Engineer: The target is a Clostridium N-acetylmuramoyl-L-alanine amidase family protein, or one domain of it: MKIGIDINDSVISNQIKEKLKDYEYQVVDICLKNIRSIGEEVFRKAILVNASRLDFFLSIKILEKENSIKIYYEENGLSKKISYEILKKLKELQLKDISLENGEDFYLIKNTDVPTILIKINLKALNINKEILGQKIIECIKCIDNIS

The starting binder is an 86-residue miniprotein: MSELEELEKKVEEIKGLSGEVKKDLKEVVKELLKTPPDVEAAIDAVLKVLEKHGIDPGPFDEDEPFPPPSIKGAHKLLKVLNRKQQ

Computed backbone of the complex, before any changes:
Amino acid sequence: MKIGIDINDSVISNQIKEKLKDYEYQVVDICLKNIRSIGEEVFRKAILVNASRLDFFLSIKILEKENSIKIYYEENGLSKKISYEILKKLKELQLKDISLENGEDFYLIKNTDVPTILIKINLKALNINKEILGQKIIECIKCIDNIS
Amino acid sequence: MSELEELEKKVEEIKGLSGEVKKDLKEVVKELLKTPPDVEAAIDAVLKVLEKHGIDPGPFDEDEPFPPPSIKGAHKLLKVLNRKQQ
């Protein structure tokens, strides 16, 4: 399985990339650095995703002001099923404020050719340990591989 | 139709671009086919033409799924251009 990862936290991103490599997954890092325009950022990311022949794309944005986890999915296709598996794994952390939302208004969901999931999360407000979060995402990816 | 002719047709079809922008994009596409770069270099080359002509993919927000026609056309051009790396 070939997976696109876009995580704006280097600790979580590196953990996921290294562990998935150990499981013989192909991982493509889509995260861009030093892009000052949101428009240029999402334009570049969508093209990189579509050119990378991914099985799915996972984007996680760590936010400072939200007190919840929001999982955005694409209504049609595998993205919705993947989002439910992520929800199940995150609930194992006994977090209460997790929502699934239709992400049709997001550029990255609308303009990518593969199942795409966006997650917005505030680690500080939720008191989530980065290593534990990374481990749950790795577990989700292994479960998703068994579905395909 | 040759690969160059297909890409030049895709450039010509982009809405919202002047003839001068399309001319520059066709030259960039021609150069990219001679020495195929990685995906990021192809993106940079196309964006450099757009910037030269004052076309910026920002400042739309991440929750704007429908970019201007010129930006949507640039996205489609790059999708075709980069398919050879799959």

Where do they meet?

Analyst: The binder's third and fourth helices cover a helical target patch around F43, R44, I47 and L48, while the loop between them reaches the target's F106, Y107, K61 and K120. Every structure and outcome here is a computer prediction, not a measurement. Each variant is compared with the parent sequence, the best so far, which only an improvement replaces.

Engineer: In the binder's loop, P57 rests on target G39, E40 and F43, and E64 grazes target D105. Do P57→L and E64→D push affinity up or down?

Analyst: Up, in the prediction, so both are kept. L57 covers target E40 and F43, D64 still grazes D105, and binder F60 gains a backbone hydrogen bond to target G39. Replacing rigid proline may let the loop settle, though neither change is isolated.

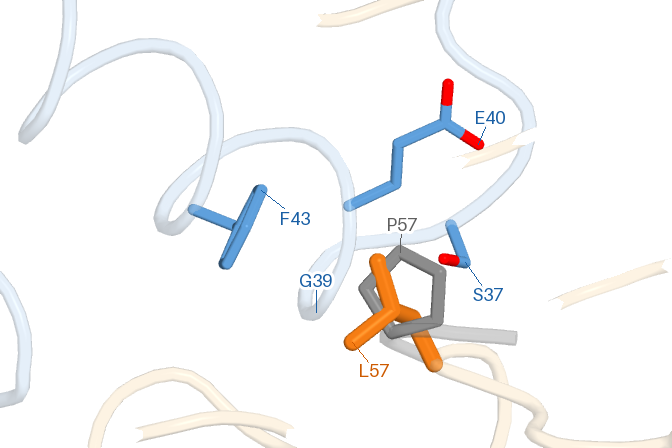
P57→L near target G39, E40 and F43, with the old side chain gray, the new orange and target residues blue. These views use one predicted model apiece and draw its polar contacts as dashes; the description keeps to bonds found in a majority of the models.

Engineer: Binder L47, in the third helix, contacts target E40, F43 and R44; L57 contacts the first two, and G58 brushes target S37. Do L47→N, L57→K and G58→S help or harm?

Analyst: They harm predicted binding badly, leaving no reliable pose. Polar replacements for both leucines probably cover F43 poorly.

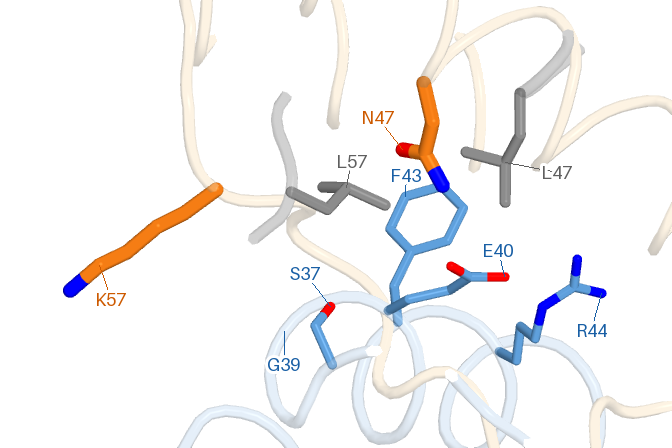
L57→K and L47→N near target E40, F43 and R44, overlaid on the parent's pose.

Engineer: Binder D63 lies against target F106, and L78, in the fourth helix, against target F43 and I47. Do D63→Y and L78→Q make a weaker binder?

Analyst: Yes, much weaker as modelled, with no convincing placement. Glutamine may suit that hydrophobic patch poorly, but the tyrosine could also contribute.

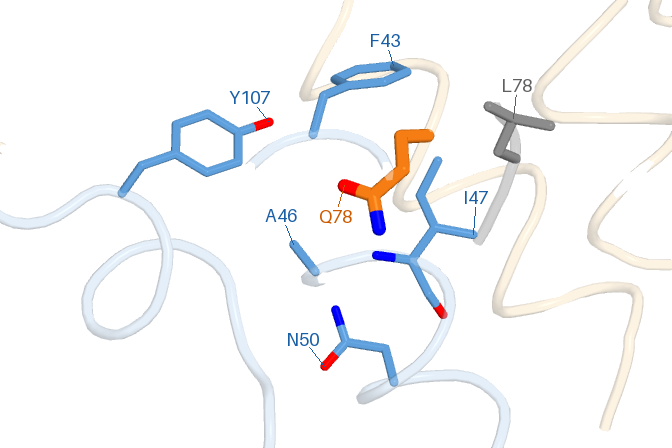
L78→Q near target F43 and I47.

Engineer: Binder E40 grazes target L48, and I71 touches target F43. Binder E62 forms salt bridges with target K61 and K120, contacts I38 and F106, and hydrogen-bonds to Y107's backbone. Suppose E40→F, E62→K and I71→S were present. Would binding be poorer?

Analyst: Yes, far poorer in the prediction, and the pose is uncertain. Plausibly, K62 repels the target's lysines and serine uncovers F43.

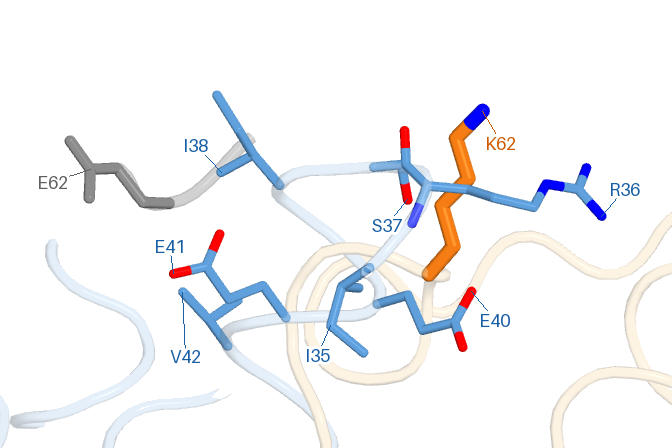
E62→K overlaid on the parent's pose, with target residues including I38 and V42.

Engineer: Take binder E40 again, beside target L48, with L57 and I71, both on target F43. Is E40→R with L57→S and I71→A likely to gain or lose affinity?

Analyst: It is predicted to lose a great deal, with no dependable pose. Shrinking both side chains on F43 is a likely cause.

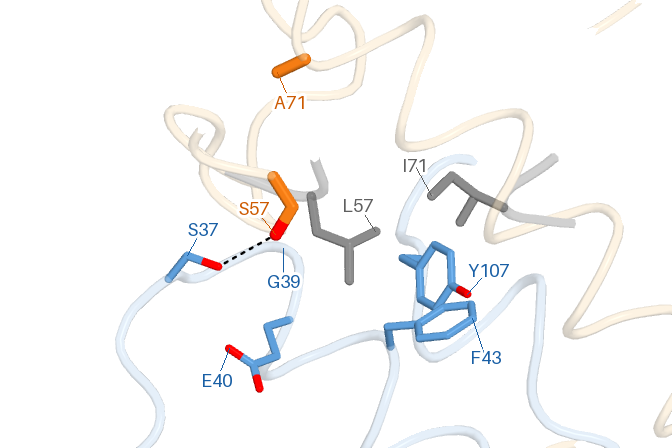
L57→S and I71→A near target E40, F43 and Y107.

Engineer: K84, near the binder's C-terminus, has no lasting target contact. Which way does K84→I push affinity?

Analyst: Sharply down, by prediction, and the placement becomes unreliable. The contacts don't explain this.

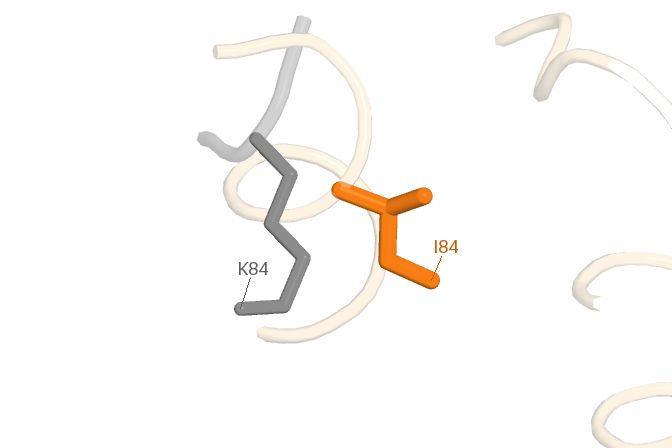
K84→I, with no target residue close enough to draw.

Engineer: Binder loop residue D61 just brushes target I38. Does D61→G help or harm?

Analyst: It does severe predicted harm, leaving no trustworthy pose. So little contact hardly accounts for that; glycine may loosen the loop between F60 and E62.

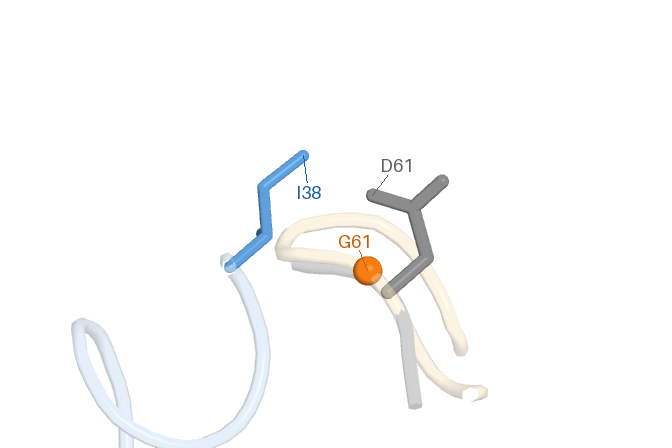
D61→G beside target I38.

Engineer: Binder L78 sits on target F43 and I47. Does L78→V alone weaken binding?

Analyst: Yes, greatly, according to the model, which finds no convincing complex. Valine is hydrophobic but shorter and less suited to helices, so reach and shape probably matter.

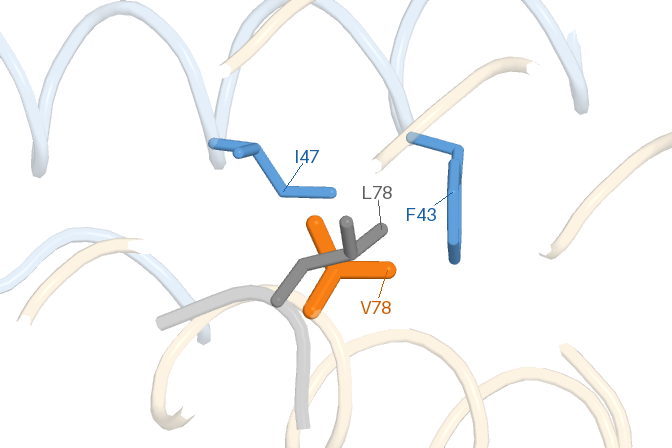
L78→V beside target F43 and I47.

Engineer: Binder F60 lies on target G39, V42 and Y107, and E62 pairs with target K61 and K120. Would F60→S with E62→W give a poorer binder?

Analyst: Yes, a far poorer one is expected, without a reliable pose. Losing the aromatic ring, the negative charge, or both could be responsible.

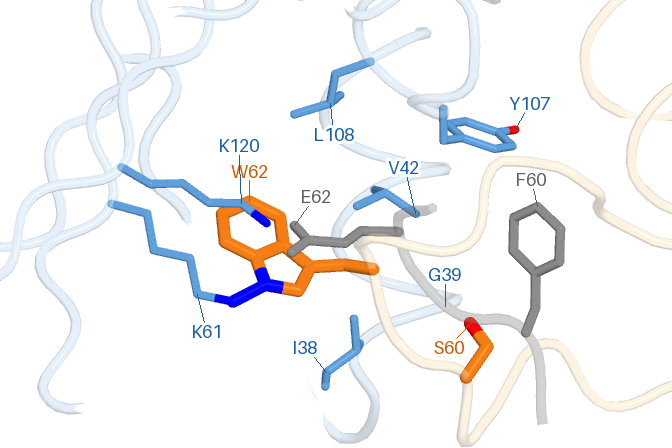
E62→W and F60→S near target V42, K61, Y107 and K120.

Engineer: Binder L47 touches target E40, F43 and R44, while loop F66 and fourth-helix V80 have no steady contact in this parent. Do L47→I, F66→E and V80→L gain or lose affinity?

Analyst: They gain predicted affinity and enter the parent sequence. Binder I47 stays on F43 and R44, E66 forms a salt bridge with target K110, and L80 makes no lasting contact. The new charge pair may help, although binder E51 now approaches the like-charged target E40.

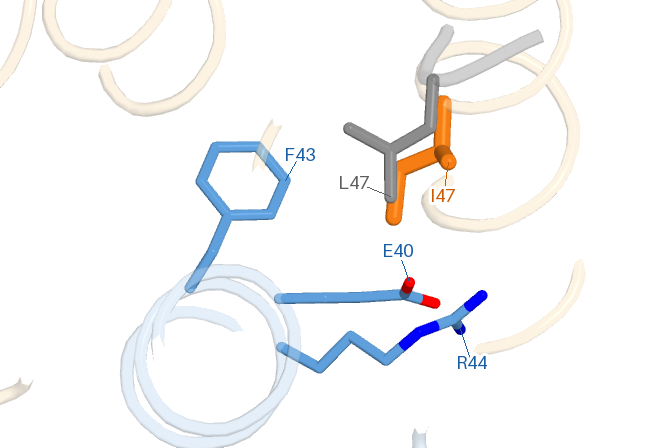
L47→I near target E40, F43 and R44.

Engineer: Binder G58 grazes target S37. Does G58→S by itself move affinity up or down?

Analyst: Up, as computed, and it is carried forward. Serine also only grazes S37, so it may work by restraining the loop. This suggests it was not the problem when combined with L47→N and L57→K.

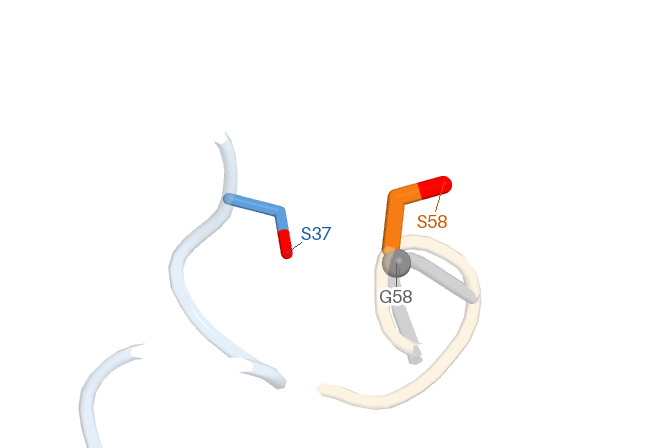
G58→S beside target S37.

Engineer: L32, in the binder's second helix, makes no steady target contact. Does L32→V help or harm?

Analyst: Neither, really, in the prediction. Valine also stays off the target, and the parent keeps leucine.

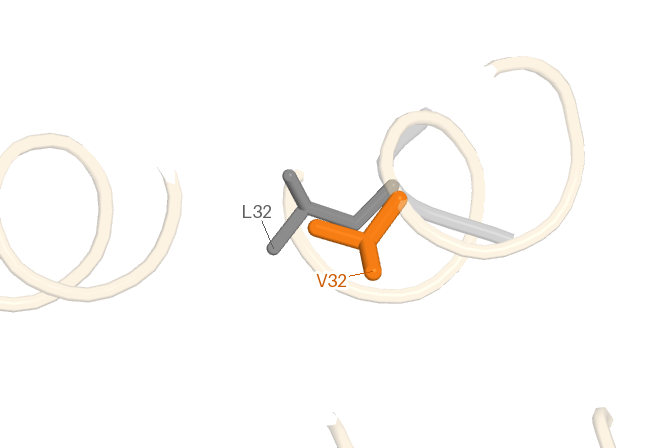
L32→V, with no target residue near enough to show.

Engineer: Binder E51 forms a salt bridge with target R36 and lies near target E40. Binder S58 brushes target S37, and L78 covers target F43 and I47. Do E51→Q, S58→T and L78→F weaken binding?

Analyst: Yes, predicted binding is far weaker. Q51 loses the salt bridge, and both F78 and L57 lose F43. T58 presses on S37 and binder Q85 reaches target R53, apparently without compensating. The bulky ring may disturb the fit around F43, though it isn't isolated.

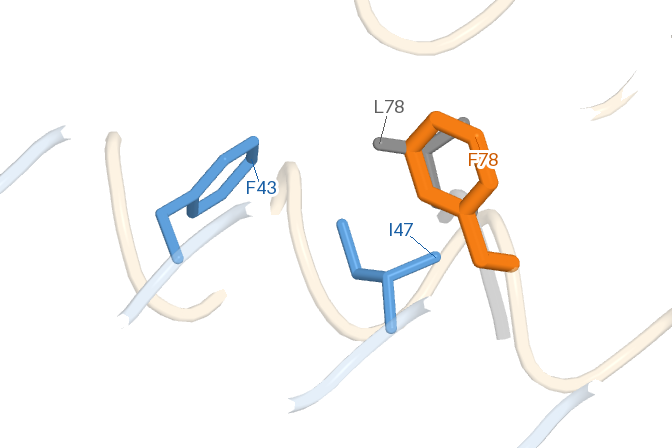
L78→F beside target F43 and I47.

Engineer: In the binder's third helix, E40 grazes target L48, I43 covers target R44, I47 and L48, and I47 touches target F43 and R44. Would E40→L, I43→T and I47→N make binding poorer?

Analyst: Yes, much poorer as modelled, with no credible pose. Swapping both isoleucines for polar residues probably spoils this helix's hydrophobic face.

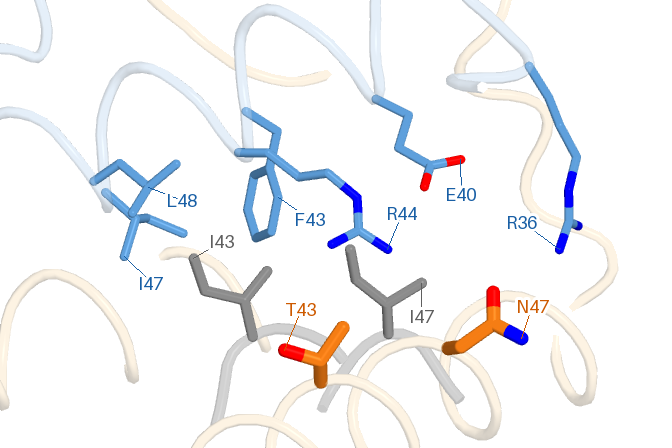
I43→T and I47→N near target F43, R44, I47 and L48, overlaid on the parent's pose.

Engineer: Binder D61 brushes target I38, and S70, in the fourth helix, has no steady contact. Does D61→G with S70→E gain or lose affinity?

Analyst: A loss is predicted, though this time a pose holds. G61 still brushes I38, E70 stays off the target, and binder H75 trades a hydrogen bond with target Y107 for one with N50. A looser loop would fit both G61 variants.

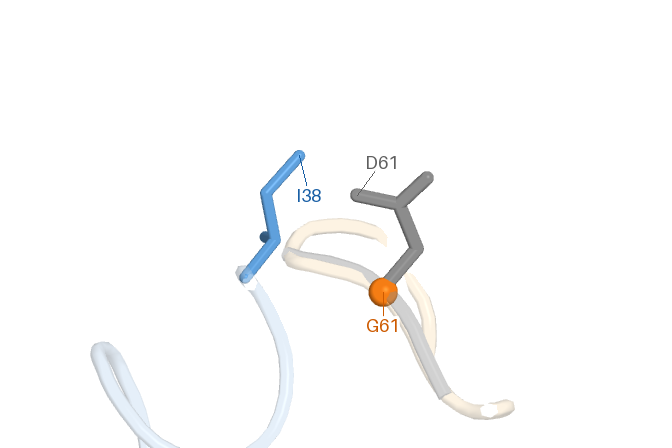
D61→G next to target I38.

Engineer: Binder E40 grazes target L48, while first-helix E3 and fourth-helix K72 have no lasting contact. Which way do E3→A, E40→S and K72→Q push affinity?

Analyst: Up, by prediction, making a new parent sequence. S40 brushes target R44 and L48, A3 and Q72 stay clear, and binder P65's backbone gains a hydrogen bond to target K110. These small differences don't reveal which change matters.

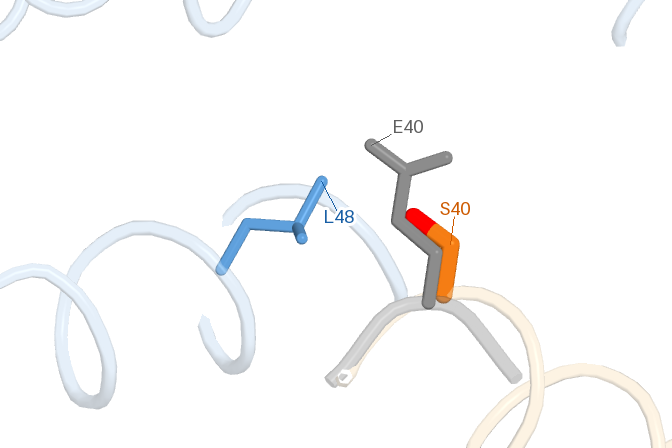
E40→S beside target L48.

Engineer: Binder I47 now contacts target E40, F43 and R44. Does I47→T help or harm?

Analyst: It harms predicted binding. Threonine retains only F43, although binder Q86 reaches target R53. Being smaller and more polar, it probably fills the space less well than leucine or isoleucine, which also fits the asparagine variants.

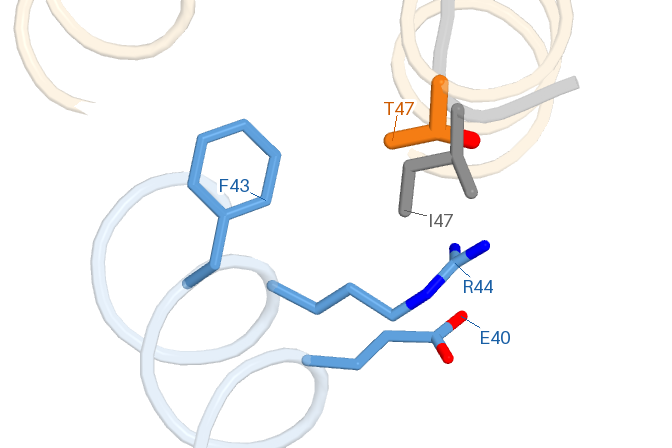
I47→T near target E40, F43 and R44.

Engineer: Binder I43 covers target R44, I47 and L48, E62 pairs with target K61 and K120, and fourth-helix K79 pairs with target D113. Do I43→N, E62→W and K79→H make a weaker binder?

Analyst: Yes, far weaker in the prediction, with no dependable placement. Hydrophobic contact and salt bridges are probably sacrificed together, so the blame can't be divided.

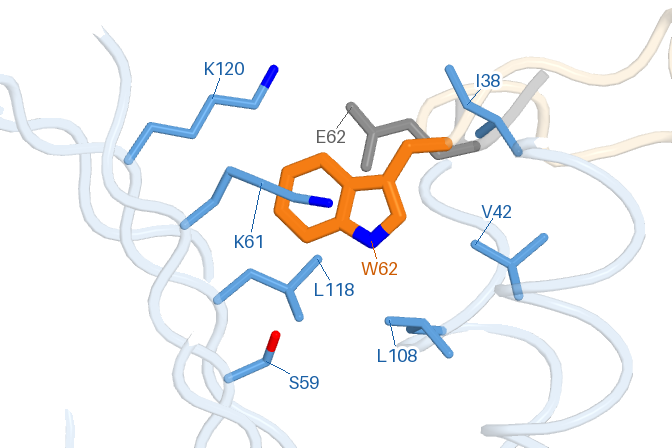
E62→W near target I38, K61 and K120.

Engineer: Which design comes out best?

Analyst: The one carrying E3→A, E40→S, L47→I, P57→L, G58→S, E64→D, F66→E, K72→Q and V80→L. It has a confidently modelled interface and far better predicted binding than the start: MSALEELEKKVEEIKGLSGEVKKDLKEVVKELLKTPPDVSAAIDAVIKVLEKHGIDLSPFDEDDPEPPPSIQGAHKLLKLLNRKQQ

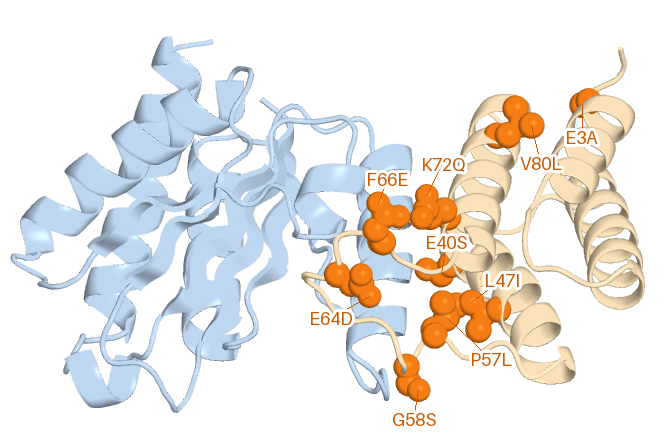
The final complex, with the target pale blue, the binder pale orange and changed side chains as orange spheres.

Engineer: So what does this target want from a binder?

Analyst: The predictions favor hydrophobic cover over target F43, I47 and L48, supplied by binder V39, I43, I47, L57, I71, A74 and L78. Single changes support leucine over valine at 78 and isoleucine over threonine at 47. In the binder's loop, they favor serine over glycine at 58 and aspartate over glycine at 61.

With support only from contacts or combined changes, they also favor aromatic F60 against target V42 and Y107, and complementary charges: binder E62 with target K61 and K120, D44 with R44, and K79 with D113. Avoid small or polar replacements on the hydrophobic face, and be wary of extra bulk at 78, losing the acid at 62, or isoleucine at 84, despite that position's lack of steady contact.